Mutational analysis of a minibinder against a Dyella GFA family protein

Target, a GFA family protein from Dyella: MEYHARCHCSRVHFSFRSTEITSGKRCNCSLCIRRGAVLSPDYIMDADFTPHVDESDLAVYLWNDEVMRHYSCKACGIYIYGAVADEDGKDRYRVNLGCVDGLAALELDITIVDGKALPLADGS

Starting binder: NRRRGEKVRRLREILVEHRDEVESEDLRALLQRAIREVDELAGREPDDVVIREIRRLIVRHLVLNGGRDLEEYVRVLEAIRAL

The predicted pose of the binder on its target:
């Protein structure tokens, strides 16, 4: 299926291919719990992902191990996706399902990822 | 206070011990790769840089696998954190 997604102000939009989305994930780590997003259950491969925006419209946040780049719209502040480079240097994306047009993210089957269990890089 | 290089030797020992004990085949292979990377970086980089790079390698693999085998990854990462 092809999904279309956008931030709230519509300056940032993208599309992606995925199997039908019937579930979502939330992480309980300190960053994710404050963000509150329902996330795609799987990573979207670079080949299945199409951005319709320049990165200049995106704010990036790095935290902890700085493995994932967390992207938000610079104008409206809405979180859109996280990106992680795989071993080939291709990005994989985890999408904020609240941005997906026509998808009732809070009605999905939502599971909690225990990200809080991961020890912090700084030893805290 | 530990001497220079001692934390990296301890890191290497931790990686070997867990490689030999983990049940996850993917994590075992990752730990073998991590041991090779420690051997390449030791003496070229400060101990804290080596430790951070190895931690990032392990965390990246866990992130990409969607949290599979989380408990075994956590045990390794806790041991590294204790250095």
């Amino acid at each position: 299926m092809e999904y279309h997604a956008r931030c709230h102000c519509s300056r940032v939009h993208f599309s992606f291919r995925s199997t039908e989305i019937t579930s979502g994930k939330r992480c309980n780590c300190s960053l994710c719990i404050r963000r509150g997003a329902v996330l795609s259950p799987d990573y979207i491969m670079d080949a299945d992902f199409t951005p319709h925006v320049d990165e200049s419209d995106l704010a990036v946040y790095l935290w902890n191990d700085e493995v994932m780049r967390h992207y938000s719209c610079k104008a409206c502040g809405i979180y859109i996706y996280g990106a992680v480079a795989d071993e080939d240097g291709k990005d994989r994306y985890r999408v904020n399902l609240g941005c997906v047009d026509g998808l009732a993210a809070l009605e999905l089957d939502i599971t909690i990822v225990d990200g809080k269990a991961l020890p912090l890089a700084d030893g805290s | 206070n530990r001497r220079r290089g001692e934390k990296v030797r301890r890191l290497r020992e931790i990686l070997v011990e867990h490689r030999d004990e983990v049940e996850s085949e993917d994590l075992r292979a990752l730990l073998q790769r991590a041991i090779r990377e420690v051997d390449e970086l030791a003496g070229r980089e400060p101990d804290d840089v080596v430790i951070r790079e190895i931690r990032r390698l392990i965390v990246r693999h866990l992130v990409l696998n969607g949290g599979r085998d989380l408990e075994e990854y956590v045990r390794v990462l806790e041991a590294i954190r204790a250095l």

All structures and binding outcomes described here were computed predictions, not experimental measurements.

Variant 1. V59Q replaced a valine in binder helix 3 that rested against target D65 and V67. The mutation lowered predicted affinity, and the starting design remained the incumbent. No reliable binding mode emerged, possibly because a longer, polar side chain fitted poorly against target V67.

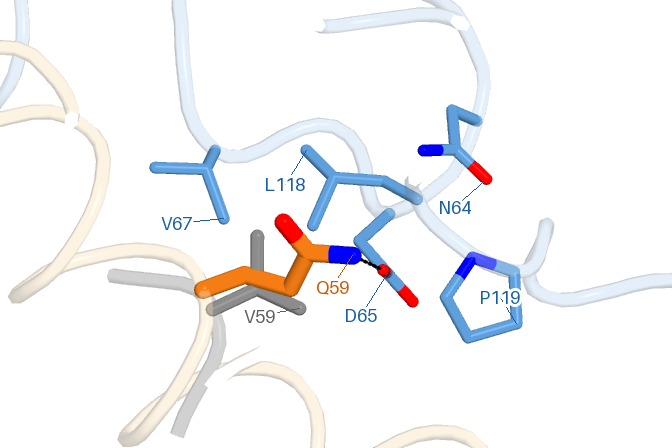
V59Q near target D65 and V67, with the old side chain in gray, the new one in orange and target residues in blue. Throughout, dashed lines are the polar contacts of just the one model drawn; the text counts only contacts that most of the models share.

Variant 2. L77Y altered a helix 4 leucine that lay against target L118 and P119. Carrying it, the binder was severely impaired in predicted binding relative to the incumbent. The complex could not be modelled with confidence, suggesting that tyrosine was too bulky or too polar for this hydrophobic patch.

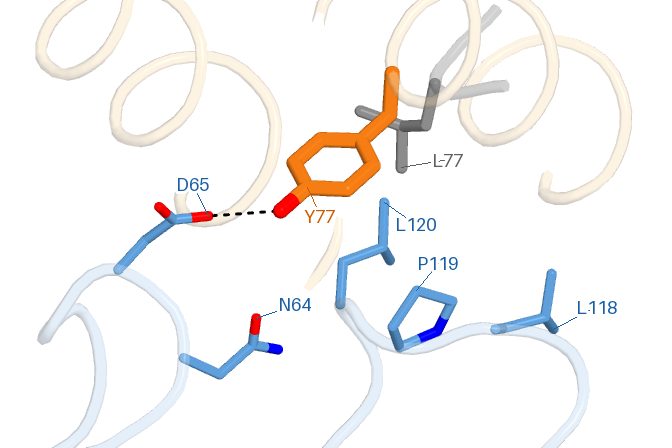
L77Y near target L118, P119 and L120.

Variant 3. V8A shortened a helix 1 residue with no persistent target contact. The predicted consequence was essentially preserved binding, and the mutation was not retained. Alanine likewise stayed clear of the target.

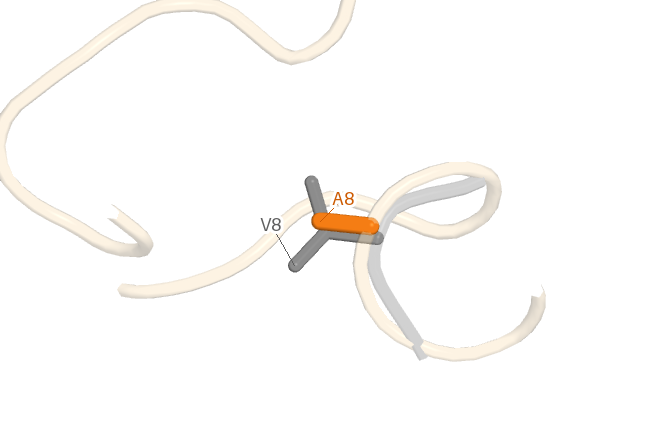
V8A, with no target residue close enough to show.

Variant 4. L77K placed lysine at the leucine contacting target L118 and P119. It sharply reduced predicted binding and was discarded. Again no dependable complex was obtained. Burying a charge is costly, and the two substitutions together suggested a need for a nonpolar side chain of about leucine's size.

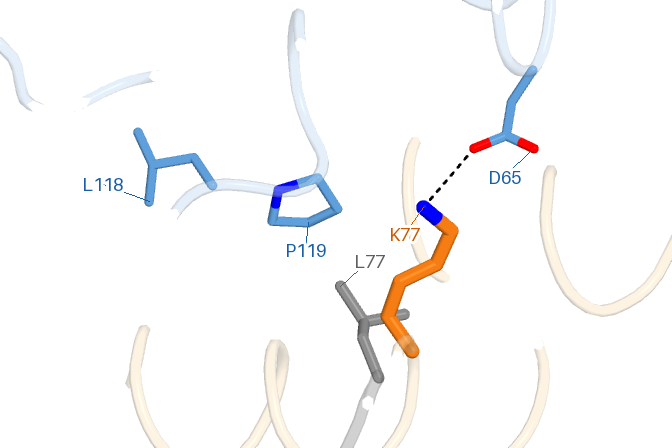
L77K near target D65, L118 and P119.

Variant 5. V63L lengthened a helix 3 residue that touched target V84. Predicted binding strength was higher than for the incumbent, which this variant replaced. Leucine contacted target V67 instead, and binder R52 gained a salt bridge to target E66. The extra reach probably seated the helix better against that target loop.

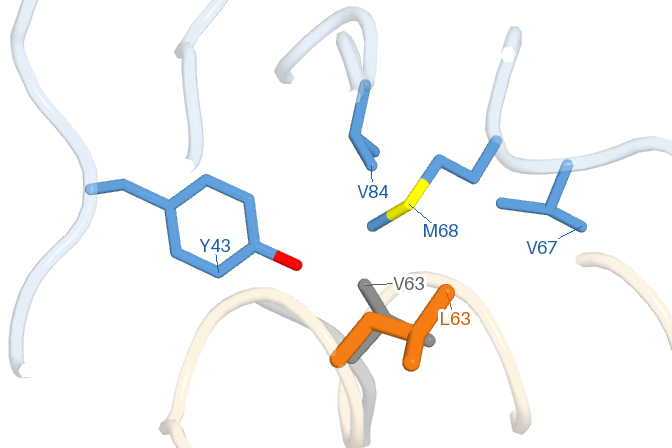
V63L near target Y43, V67, M68 and V84.

Variant 6. G67F added an aromatic ring at a binder loop position that had made no stable target contact. Once it was in the sequence, predicted affinity was higher, and this variant became the incumbent. Phenylalanine lay across target V113, G115 and L118, while binder L64 gained contact with target Y43. The ring probably buried nonpolar surface that glycine had left uncovered.

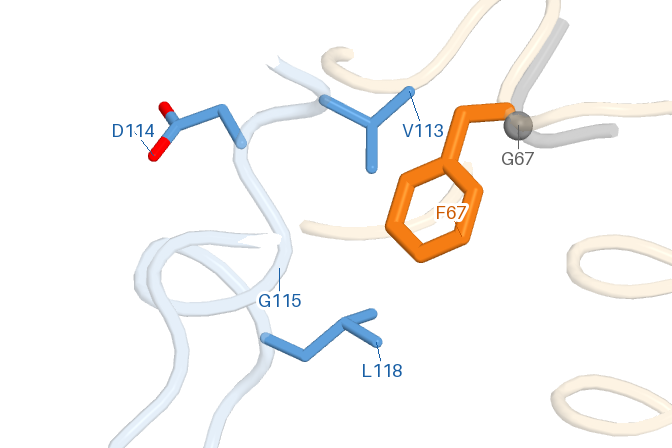
G67F near target V113, G115 and L118.

Variant 7. D26E in helix 2 was combined with D69G, L70Q and V74I in helix 4. Binder L70 had touched target D114 and binder V74 target A117; neither aspartate had a regular contact. The set left predicted affinity about unchanged and was not retained. Q70 hydrogen-bonded to the target D114 backbone, and I74 extended its contacts to target L118 and P119. The added contacts brought no net benefit, although individual effects could have cancelled.

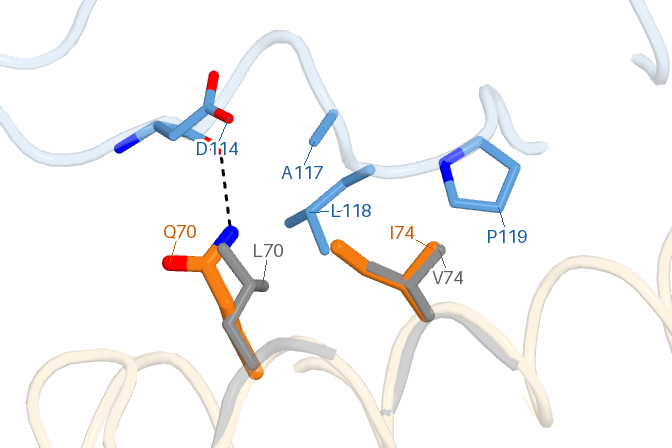
V74I and L70Q near target D114, A117, L118 and P119.

Variant 8. F67Q replaced the binder ring covering target V113, G115 and L118. With glutamine, the binder was predicted to bind less well than the incumbent, which was kept. Q67 touched only target V113. Binder R52, R60 and L64 also lost their contacts with target E66, V84 and Y43, respectively, suggesting that the ring had helped position the wider interface.

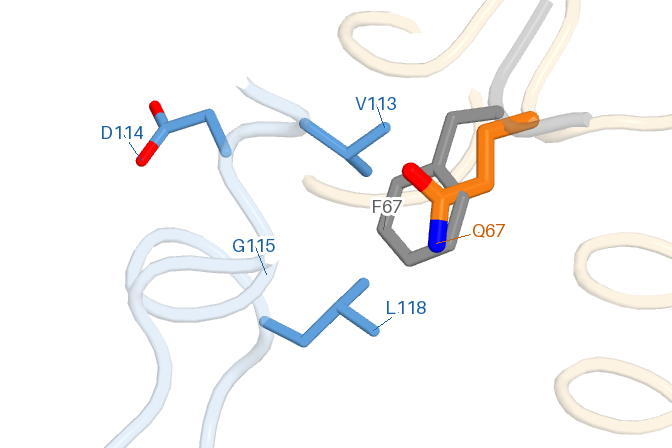
F67Q near target V113, G115 and L118.

Variant 9. R56H, L63I, F67L and R81Q were introduced together. In helix 3, R56 had hydrogen-bonded to the backbone of target D65 and E66, and L63 had touched target V67. The loop's F67 had covered target V113, G115 and L118, and helix 4's R81 had met target P119 and G123. The predicted consequence was weakened binding, and the set was discarded.

H56 lost both hydrogen bonds, L67 reached only target V113, and binder R52, R55 and V59 each lost a contact with the target's D65–V67 loop. New hydrogen bonds involving backbone atoms, from binder I63, Q81 and R60 to target Y43, L120 and D86, respectively, apparently did not compensate. No single mutation could be held responsible.

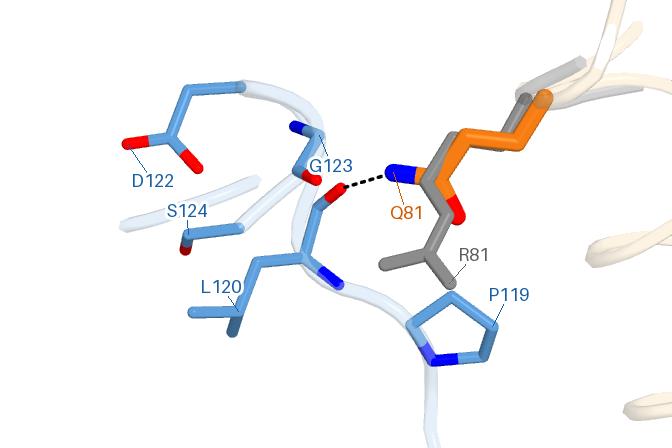
R81Q near target P119, L120 and G123.

Variant 10. E17R reversed a charge in helix 1, at a position without lasting target contact. It left predicted binding much as it was, and the incumbent stood. Arginine found no target partner either, which probably explained the tolerance.

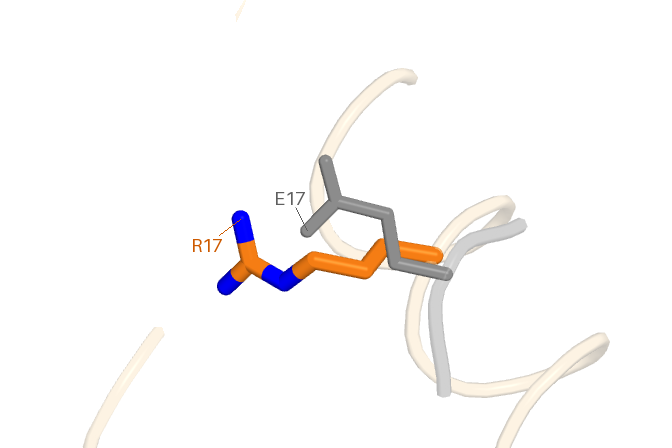
E17R, with no target residue within drawing range.

Variant 11. E40A removed a helix 2 carboxylate that did not engage the target. Predicted binding strength was roughly level with the incumbent's, and the mutation was not adopted. Alanine also formed no stable contact.

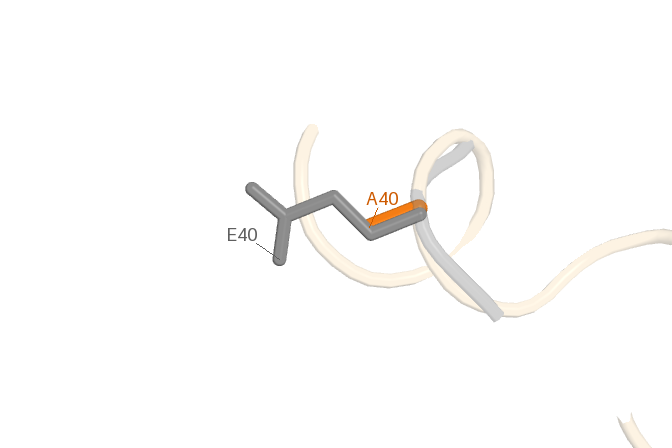
E40A, with no target residue near enough to draw.

Variant 12. L63Y enlarged the helix 3 residue touching target V67. With tyrosine in place, predicted affinity was about the same, and leucine was kept. Y63 contacted target V67 and M68, but binder L64 lost target Y43. The site seemed to have room for a ring, with the gain perhaps offset by the neighbouring loss.

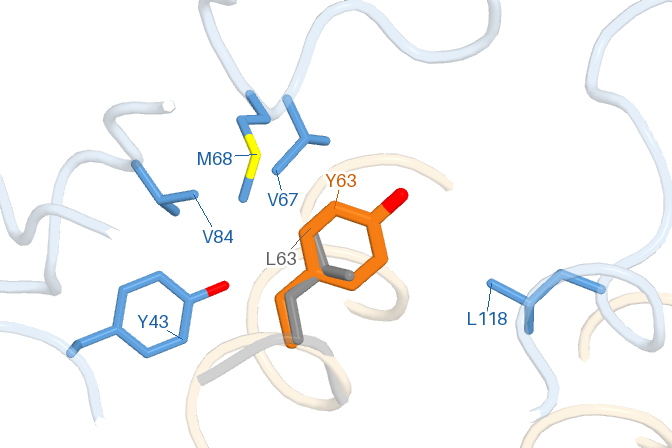
L63Y near target Y43, V67 and M68.

Variant 13. F67Y added a hydroxyl to the binder ring over target V113, G115 and L118. The mutation kept predicted affinity essentially unchanged and was not carried forward. Tyrosine still covered target V113 and G115, while binder L70 took over the contact with target L118. Set against the glutamine result, this suggested that the flat aromatic face was what mattered.

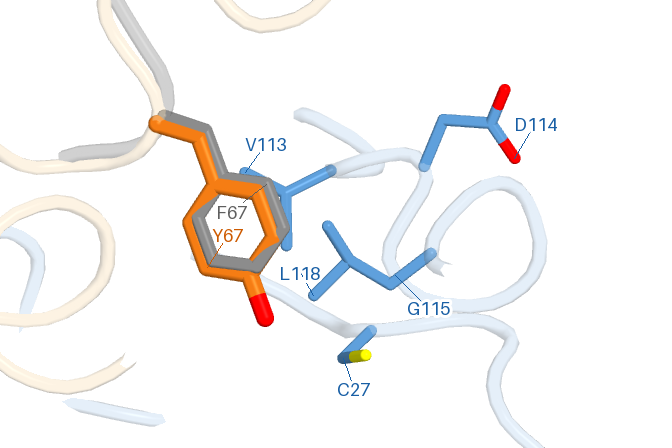
F67Y near target V113, G115 and L118.

Variant 14. R33Q, R55Q, R56E and R81Y replaced four binder arginines. R33 in helix 2 had formed a salt bridge with target E87. R55 in helix 3 had formed one with target D65 and hydrogen-bonded to the target P119 backbone. R56 had bonded to the backbone of target D65 and E66, and R81 had touched target P119 and G123.

Carrying these mutations, the binder was greatly impaired in predicted binding, and the incumbent stood. No credible binding mode remained. Removing positive charge and adding a carboxylate beside an acidic loop was a plausible cause, though individual contributions were not separated.

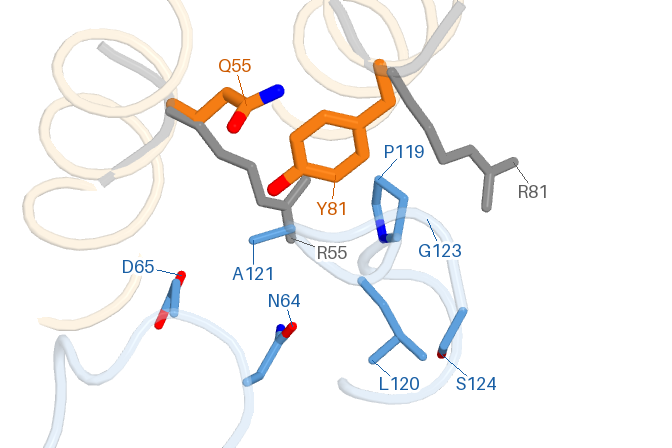
R81Y and R55Q near target D65, P119, A121 and G123.

Variant 15. E40A in helix 2, E45L in a loop, L62N in helix 3 and Y73I in helix 4 were combined. Only L62 had a consistent target contact, with L118. The predicted consequence was strengthened binding, and this variant became the incumbent. N62 and I73 only grazed target L118, which gained contact with binder L70 and lost it with binder F67; A40 and L45 stayed off the target. These contacts did not explain the gain. E40A alone had been neutral, and the other mutations were not isolated.

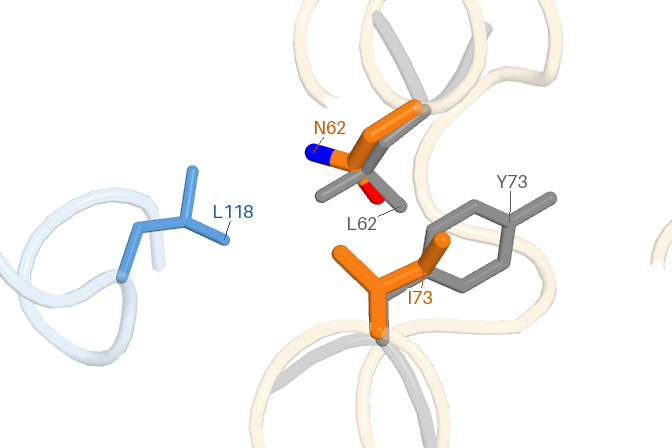
L62N and Y73I near target L118.

Variant 16. R36E reversed the charge of a helix 2 residue with no sustained target contact. It left predicted binding roughly as it was and was not retained. Glutamate also remained unengaged, suggesting that charge mattered little away from the contact surface.

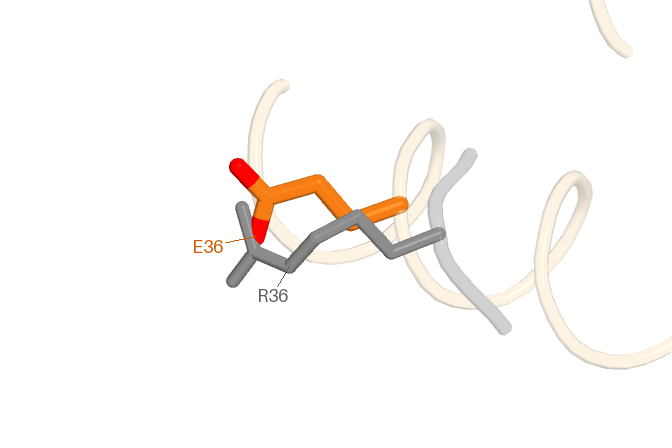
R36E, with no target residue close enough to appear.

Variant 17. R55W and R56W in helix 3 were combined with F67Y in the loop and L70V in helix 4. Both arginines had engaged target D65, with R55 also bonding to the backbone of target P119 and R56 to that of E66. F67 had touched target V113 and G115, and L70 target D114 and L118. Predicted binding strength was far below the incumbent's, and the set was discarded.

W55 lay against target P119, L120 and A121 but lacked the salt bridge and hydrogen bond. W56 kept the hydrogen bond to target D65 but not to E66. Y67 added target L118, V70 only brushed its partners, and binder R60 lost target V67. Because F67Y had been neutral in an earlier background, the lost arginine interactions or the shortening at position 70 were likelier causes.

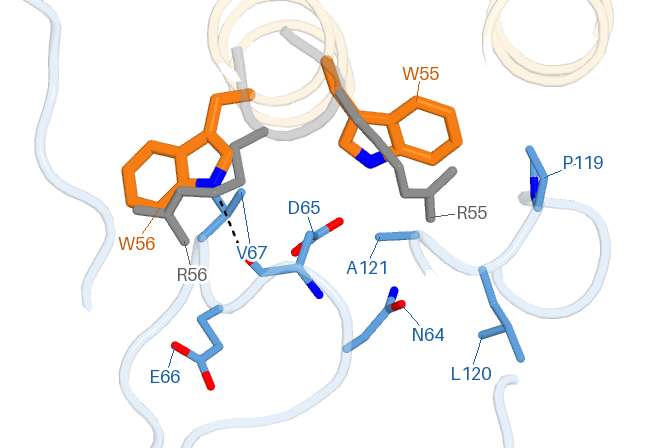
R55W and R56W near target D65, E66, V67 and P119.

The best design overall was variant 15, which carried E40A, E45L, L62N, V63L, G67F and Y73I. It had a confidently modelled interface and was predicted to bind far better than the starting design.

Final binder: NRRRGEKVRRLREILVEHRDEVESEDLRALLQRAIREVDALAGRLPDDVVIREIRRLIVRHNLLNGFRDLEEIVRVLEAIRAL

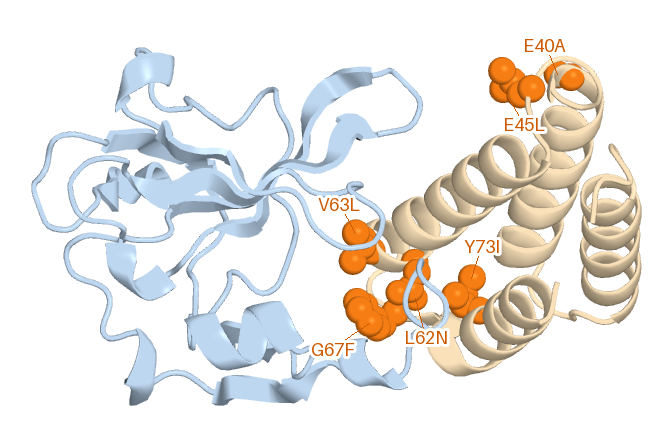
The final complex, with the target in pale blue, the binder in pale orange and side chains differing from the start as orange spheres.

Overall, the predictions favored a binder that covered two largely nonpolar patches and met nearby acidic residues with arginines. Around target V67, they favored valine at binder position 59 and leucine or tyrosine at 63, with binder L64 against target Y43, V84, D86 and R92. Along target V113–P119, they favored an aromatic ring at binder position 67 and leucine at 77, flanked by binder L70, V74, E78 and R81. Binder R33, R52 and R55 paired with target E87, E66 and D65, respectively, and binder R56 and R60 hydrogen-bonded to the target backbone, although no interface arginine was mutated alone.

The predictions argued against glutamine at binder position 59 or 67, tyrosine or lysine at 77, and replacing several interface arginines at once. Single mutations away from the interface, at binder positions 8, 17, 36 and 40, made little computed difference.